User: The target is DNA polymerase III subunit psi from Chitinophagaceae.

Target sequence: MTDFPRILNTEIIDTEIDIFWQNDHIAMPDMSPRKVLIVTTQHNENSAEQAQLNKIINACKLTAEQYNIIQVATGKQVAWHQIKNTIQPENVLLFGVHPNQLGVSALFRLNSINHFDGAKWIPTLSLQELEQQPQAKKDLWSNALKPIFADQQ

Starting minibinder sequence: SLDVTPEDVENMSVDEAAEVVEELGEELLELIDESDEEESELHKRVVRAELSQLSLLEEYGPHAKSLLRNIIATFRQGIKVYRERRAQ

This is the structural model for those sequences.
Amino acid sequence: MTDFPRILNTEIIDTEIDIFWQNDHIAMPDMSPRKVLIVTTQHNENSAEQAQLNKIINACKLTAEQYNIIQVATGKQVAWHQIKNTIQPENVLLFGVHPNQLGVSALFRLNSINHFDGAKWIPTLSLQELEQQPQAKKDLWSNALKPIFADQQ
Amino acid sequence: SLDVTPEDVENMSVDEAAEVVEELGEELLELIDESDEEESELHKRVVRAELSQLSLLEEYGPHAKSLLRNIIATFRQGIKVYRERRAQ
Repeated sequence: MTDFPRILNTEIIDTEIDIFWQNDHIAMPDMSPRKVLIVTTQHNENSAEQAQLNKIINACKLTAEQYNIIQVATGKQVAWHQIKNTIQPENVLLFGVHPNQLGVSALFRLNSINHFDGAKWIPTLSLQELEQQPQAKKDLWSNALKPIFADQQ
Repeated sequence: SLDVTPEDVENMSVDEAAEVVEELGEELLELIDESDEEESELHKRVVRAELSQLSLLEEYGPHAKSLLRNIIATFRQGIKVYRERRAQ
């Protein structure tokens, strides 16, 4: 292992049109403010990805009233400033979703707690990748999820 | 300044690139303050959050320039958007 934690790879945004900077809003789903936001790639309700997510939600002791889920397709963006304004999450979990898809330029350490704009951000692998990489799932739990959701009860 | 592109960061020191980010951030925040748009306060909050990343540069080690390049690209886009709005 290197002396530095893994950093989520970021790409330079080179388009002249970026949803983050436009005044036009993409319609947010009708969501209530909840402390945890889960952001994933697209998957079906009956998928292995959803089953993996449900296990993580259960391990974190989260009830349905404590989280919102947003799915973001590859190459699509959702504006973070609109998300924060609408649902005010305190914890943001990214499963296979890059921060630049939310218009965030910060580099985050994978499977770790990162602080940005008044929230804790935990970027990790996609749900599919986590199923196939038990060590990554252990790192996610040990370094980020346990400290937030289990150790502070 | 807008004359510095994200690609120019490869030929700068971390300190030089950080100064560019601060200059772009100051200009961007001024442009946002001049706007009457409802989104402007939300944009300003995120811009300040991105600027706060500068206090973490040492912790990023070899990745510090990647962070600065990303911020420069984003701030340049924001300045372009807000200048266009002002000109209308």

Reply: Every structure and binding outcome here is a prediction from a modeled interface, not a measurement.

User: Can you tell me whether V81M in the binder damages the interface?

Reply: Yes, predicted binding suffers. Valine and methionine at this helix 4 position both rest against the target's Trp21. Elsewhere, binder Ala73 gains contact with target Ile13, while binder His43 loses a hydrogen bond to target His81. The local contact does not explain the drop. The starting design remains the current lead.

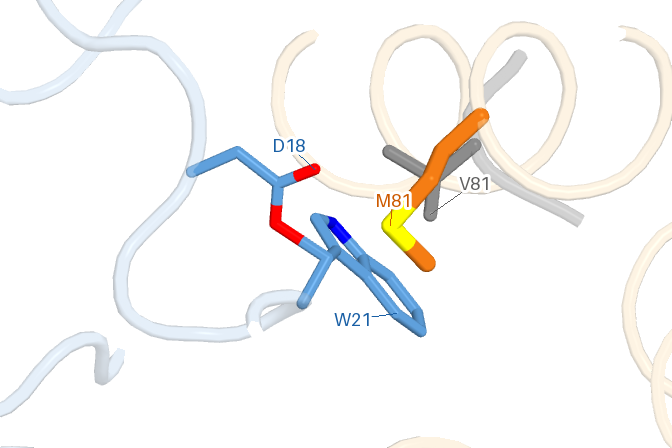
V81M beside target Asp18 and Trp21, with the old side chain in gray, the new one in orange and target residues in blue. In every panel, a dashed line is a polar contact in that particular model; a bond that most other predictions lack is treated as absent in the text.

User: Does I71R improve binding, or is it a liability?

Reply: It's predicted to be a major liability. Ile71, in helix 4, only grazes the target's Ser105, yet with arginine the binder has no reliable placement on the target. The isoleucine may support the binder's own fold, a job that suits a long, charged side chain poorly. The substitution is dropped.

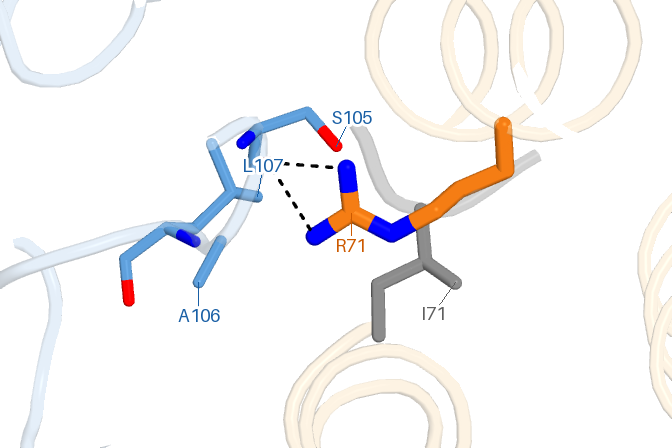
I71R with target Ser105, Ala106 and Leu107.

User: Does Y60A strengthen or weaken the complex?

Reply: It strengthens the modeled complex. Tyr60, in helix 3, lies against the target's Leu107 and hydrogen bonds to its backbone. Alanine keeps the nonpolar contact, and binder Gln53 takes over bonding to that backbone. Some contacts go, including binder Glu59's hydrogen bond to target Arg109, but removing the ring may let the helix settle more comfortably. This variant becomes the current lead.

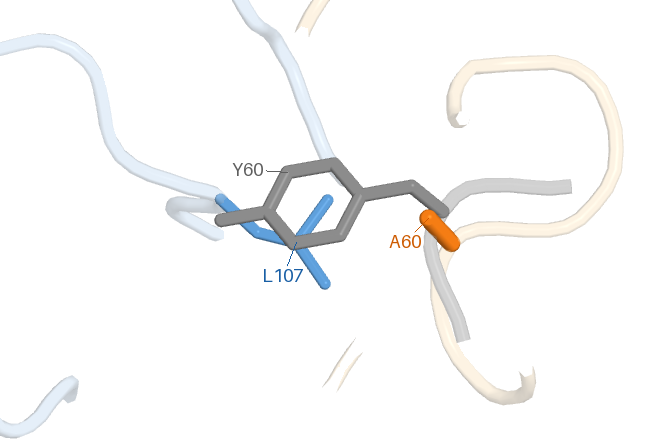
Y60A next to target Leu107.

User: Can I order I71T without worrying about losing binding?

Reply: No, binding likely drops. Threonine, like isoleucine, only brushes the target's Ser105, and the new contacts elsewhere, including a salt bridge from binder Glu59 to target Arg109, don't account for a loss. Together with the arginine result, this suggests that position 71 needs a hydrophobic side chain for structural support. Ile71 stays.

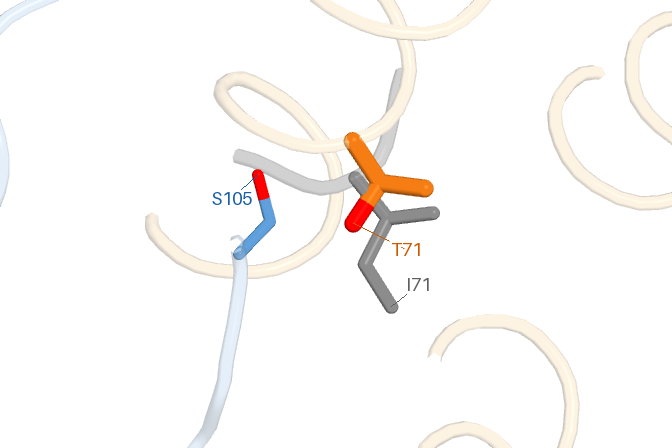
I71T near target Ser105.

User: Explain what E39Q and A49S together do to binding.

Reply: They impair predicted binding. Both sit in helix 3. Gln39 keeps the glutamate's hydrogen bond to the target's Gln82 and adds one to its His81, while Ser49 touches target Phe116 and Asp117 just as alanine does. Losing a charge or placing a hydroxyl beside an aromatic ring could be costly, but the contacts show no clear cause. Neither substitution is kept.

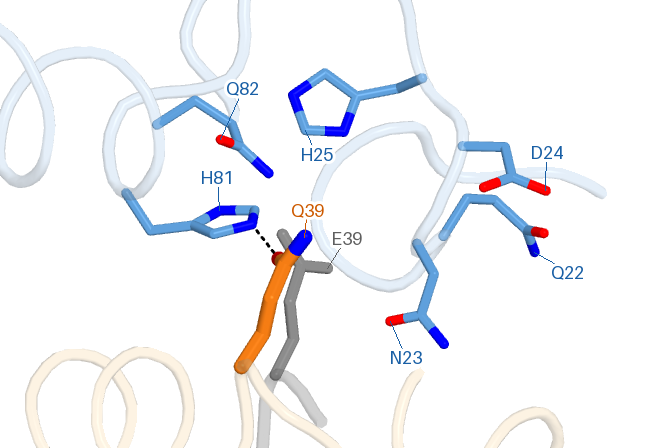
E39Q among target Asn23, His25, His81 and Gln82.

User: What happens to binding if we go with E50D and Y82L?

Reply: Predicted binding gets much weaker, and no dependable bound arrangement emerges. In the current lead, Glu50 in helix 3 contacts the target's Ser105 and Phe116 and hydrogen bonds to the Ser105 backbone, while Tyr82 in helix 4 leans on target Trp21. Aspartate may be too short to reach that backbone, and leucine lacks the aromatic face. Either could be responsible, and both are discarded.

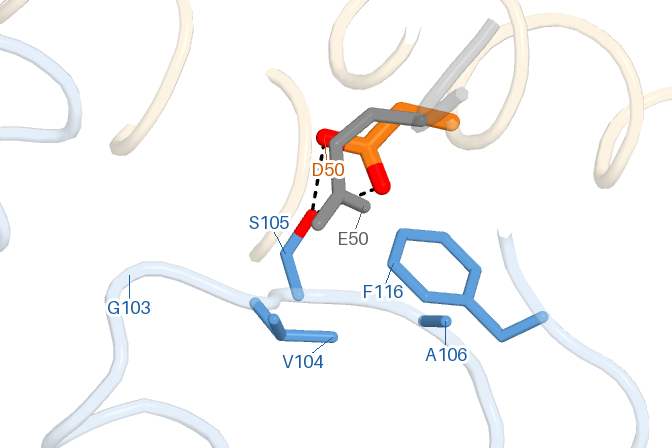
E50D with target Ser105, Ala106 and Phe116.

User: Would H43Y damage the interface?

Reply: Yes, binding likely suffers badly. His43, in helix 3, sits against the target's Trp21 and His81 and hydrogen bonds to the backbone of its Phe20. Tyrosine touches all three but bonds to His81 instead. Nearby, binder Arg45 loses its close fit with target Asp117 and approaches the like-charged Lys84, so the larger ring may be displacing this part of the helix. His43 stays.

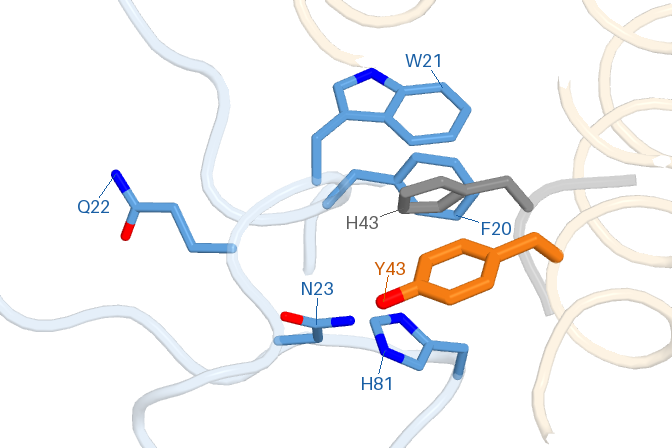
H43Y amid target Phe20, Trp21 and His81.

User: Is L42S an improvement or a liability?

Reply: It improves predicted binding greatly. Leu42, in helix 3, presses a nonpolar side chain against the target's polar His81 and Asn85. Serine hydrogen bonds to both, which probably suits them much better. A few hydrogen bonds disappear elsewhere, but binder Glu59 forms a salt bridge with target Arg109, and binder His63 and Ser66 reach target Thr10. The current lead now carries Y60A and L42S.

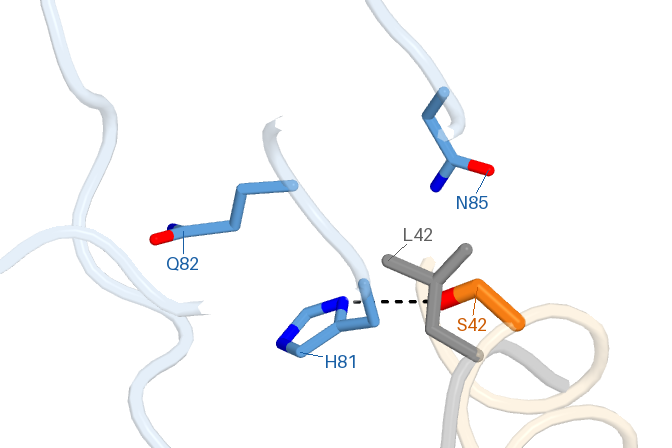
L42S facing target His81, Gln82 and Asn85.

User: Does L56Y make the complex stronger or weaker?

Reply: Weaker, in the prediction. Leu56, in helix 3, makes a hydrophobic contact with the target's Leu107, whereas tyrosine finds no lasting partner. Binder His63 and Ser66 also leave target Thr10. As at position 60, a large ring seems a poor fit beside Leu107. The current lead keeps Leu56.

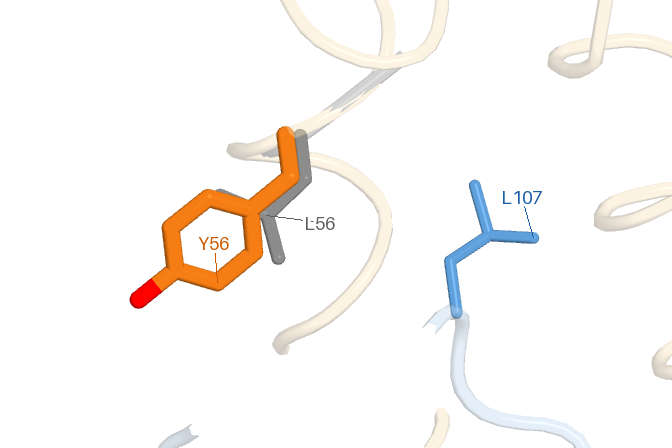
L56Y near target Leu107.

User: Can I order S42D without risking binding?

Reply: No, binding is expected to drop. Aspartate still touches the target's His81 but loses serine's hydrogen bonds to both His81 and Asn85. New bonds from binder Glu39 and His43 don't compensate. With leucine and aspartate both faring worse, this site appears to prefer a small, neutral hydroxyl that can donate as well as accept a hydrogen bond. Ser42 stays.

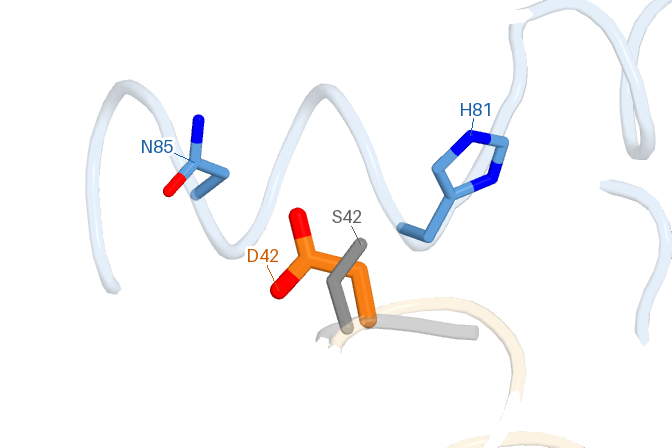
S42D with target His81 and Asn85.

User: Explain the effect of H63F on binding.

Reply: It impairs binding in the model. His63, in helix 4, nestles against the target's Ile7 and Thr10, while phenylalanine leaves them and only skims its Leu107. Binder Ser66, Arg69 and Asn70 also lose contacts with target Thr10, Ile12 and Glu11, respectively. The polar ring may help hold this N-terminal stretch of the target alongside the helix, so His63 is retained.

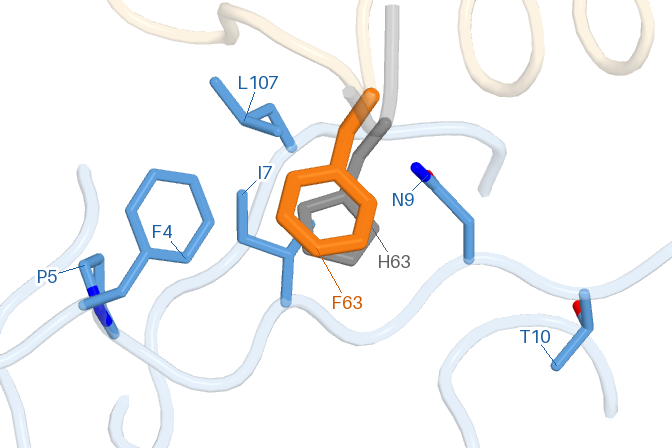
H63F with target Ile7, Thr10 and Leu107.

User: What happens if we go with H43N and A73L?

Reply: Predicted binding gets weaker. His43 fits against the target's Trp21 and His81 and, in the current lead, hydrogen bonds to the latter. The smaller asparagine hardly reaches either, and neighboring binder Ser42 and Arg45 lose contacts too. In helix 4, position 73 merely trades a glancing touch on target Asp18 for one on Ile12. That points toward H43N, though the pair can't be separated. Neither is carried forward.

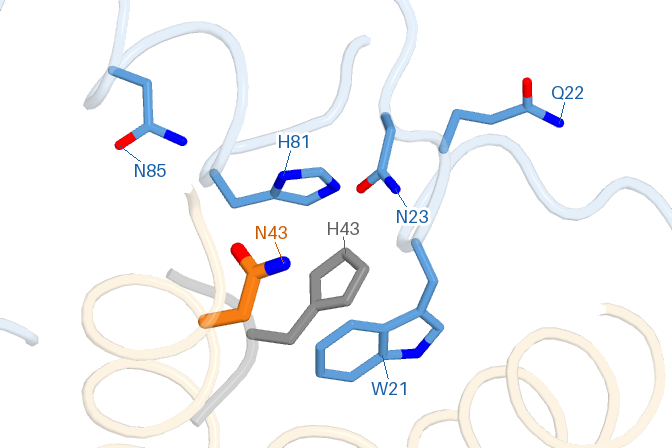
H43N with target Trp21, His81 and Asn85.

User: Can you tell me whether A60I plus L67I harms the interface?

Reply: Yes, binding likely suffers severely. Ile60 loses alanine's contact with the target's Leu107, and position 67, in helix 4, shifts from target Ala106 to Leu107. Binder Leu56 loses its hold on Leu107 as well. Isoleucine branches close to the backbone, which may disturb the fit around this target loop at either position. Ala60 and Leu67 stay.

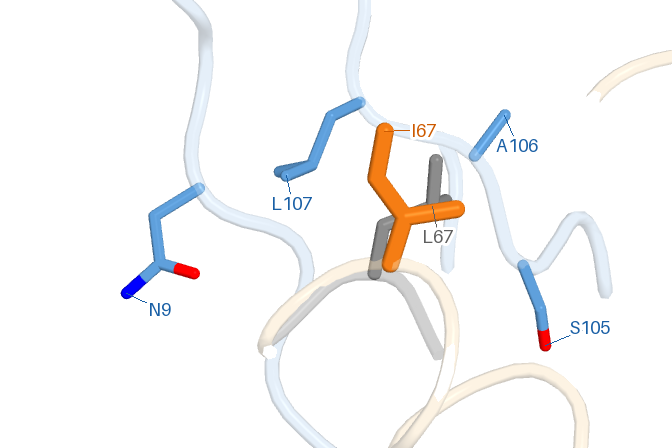
L67I beside target Ser105, Ala106 and Leu107.

User: Does A49R improve binding, or is it a liability?

Reply: It's a serious liability in the prediction. Arginine keeps alanine's contacts with the target's Phe116 and Asp117, adding a salt bridge to Asp117 and a hydrogen bond to the backbone of target Gly103. However, binder Arg45 loses its snug contact with target Lys84 and Asp117, and binder His43 loses its bond to target His81. The new arginine probably crowds an arrangement that Arg45 already serves. Ala49 stays.

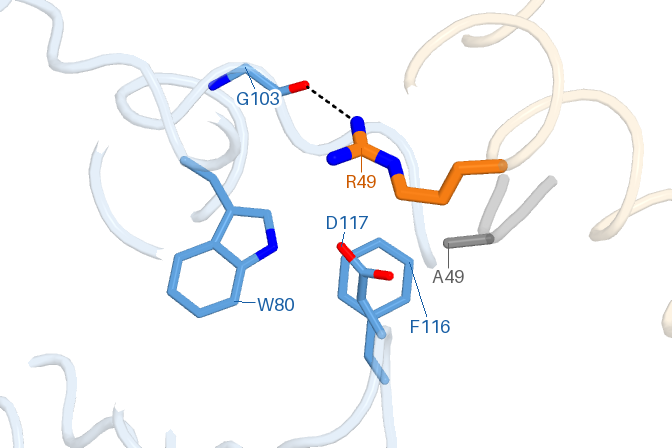
A49R with target Gly103, Phe116 and Asp117.

User: Do E59R and L67R together strengthen or weaken the complex?

Reply: They weaken the predicted complex sharply, leaving no trustworthy binding position. Glu59, in helix 3, touches the target's Leu107 and forms a salt bridge with its Arg109, which an arginine would be expected to repel. L67R puts a charge where leucine covers the target's nonpolar Ala106. Both are plausible causes, and the current lead is unchanged.

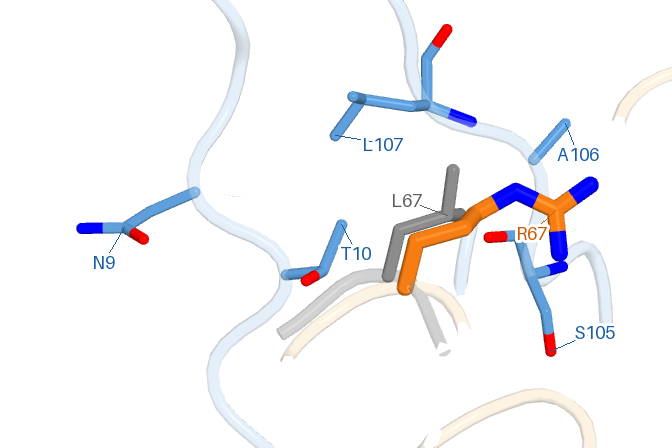
L67R near target Ser105, Ala106 and Leu107.

User: Can I order R45E without worrying about binding?

Reply: No, binding likely drops steeply. Arg45, in helix 3, lies along the target's Lys84 and forms a salt bridge with its Asp117. Glutamate pairs with Lys84 instead, but brings a negative charge close to Asp117, and binder Ser42 loses its bond to target His81. Complementing Asp117 seems to matter more than complementing Lys84. Arg45 is kept.

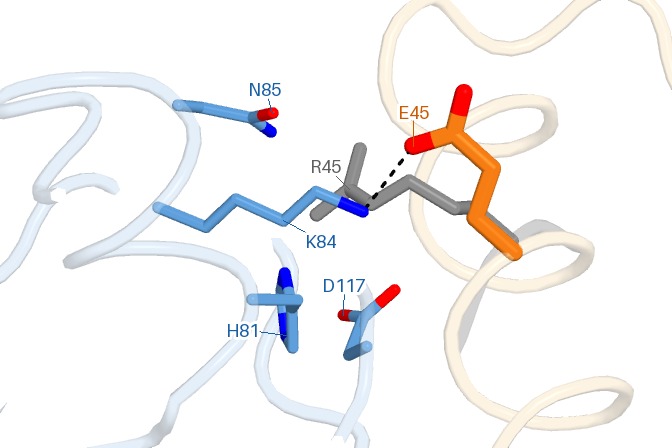
R45E with target His81, Lys84, Asn85 and Asp117.

User: Explain what S66D combined with V81M does to binding.

Reply: The pair enhances predicted binding. Both lie in helix 4. Asp66 gives up serine's contact with the target's Thr10 and has no regular partner. Val81 makes no consistent contact in the current lead, whereas the longer methionine reaches target Trp21. Binder Ser42 and Thr74 also settle against target His81 and Asp18, respectively. Since V81M alone fares worse in the starting design, the gain may come from S66D, the changed background or the combination. Both substitutions join the current lead.

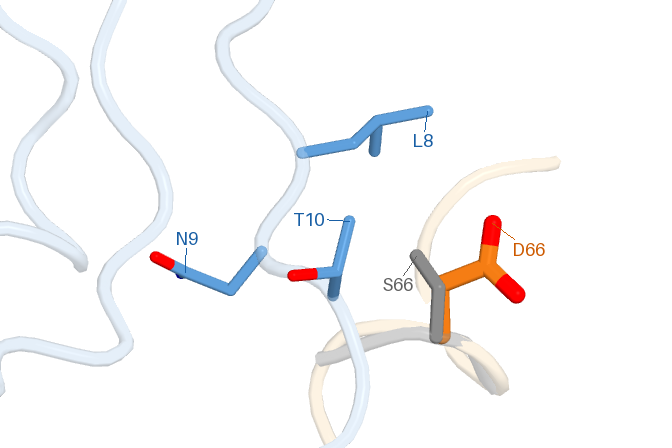
S66D near target Leu8, Asn9 and Thr10.

User: Which design is best overall, and what does this target want from a binder?

Reply: The best carries L42S, Y60A, S66D and V81M. It is predicted to bind far better than the starting design, with a confidently modeled interface.

Final sequence: SLDVTPEDVENMSVDEAAEVVEELGEELLELIDESDEEESESHKRVVRAELSQLSLLEEAGPHAKDLLRNIIATFRQGIKMYRERRAQ

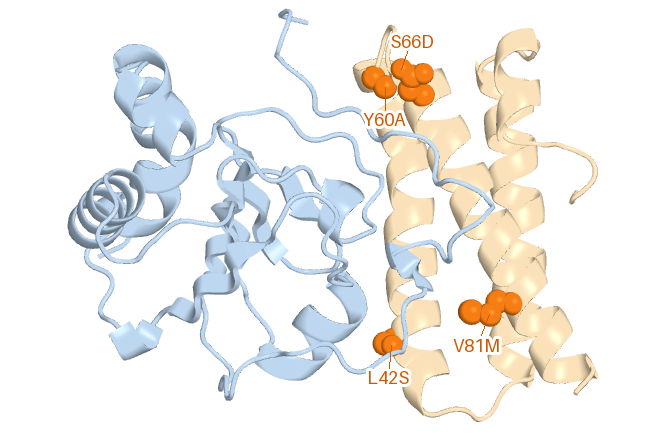
The whole final complex, with the target in pale blue, the binder in pale orange and the side chains that differ from the start as orange spheres.

The predictions favor an interface carried mainly by helices 3 and 4. Facing the target's His81 and Asn85, they favor a small hydroxyl at binder position 42, with histidine at 43 against target Trp21 and His81. Binder Arg45 and Glu59 supply opposite charges for target Asp117 and Arg109. Position 49 does best as alanine beside target Phe116, while binder Glu50 and Gln53 bond to the target backbone at Ser105 and Leu107.

Around the target's Ala106 and Leu107, the favored binder side chains are nonpolar but not aromatic: Leu56, Ala60 and Leu67. The target's Trp21 is covered by hydrophobic and aromatic binder residues, including Leu28, Ile32, Val47, Met81 and Tyr82. Histidine is preferred to phenylalanine at binder position 63, and Ile71 is worth keeping despite its minimal contact.

The predictions argue against tyrosine at binder positions 43, 56 and 60, leucine or aspartate at 42, arginine at 49, arginine or threonine at 71, and like charges facing the target's Asp117 or, less certainly, its Arg109. They favor a new salt bridge or hydrogen bond only when the surrounding fit can accommodate it.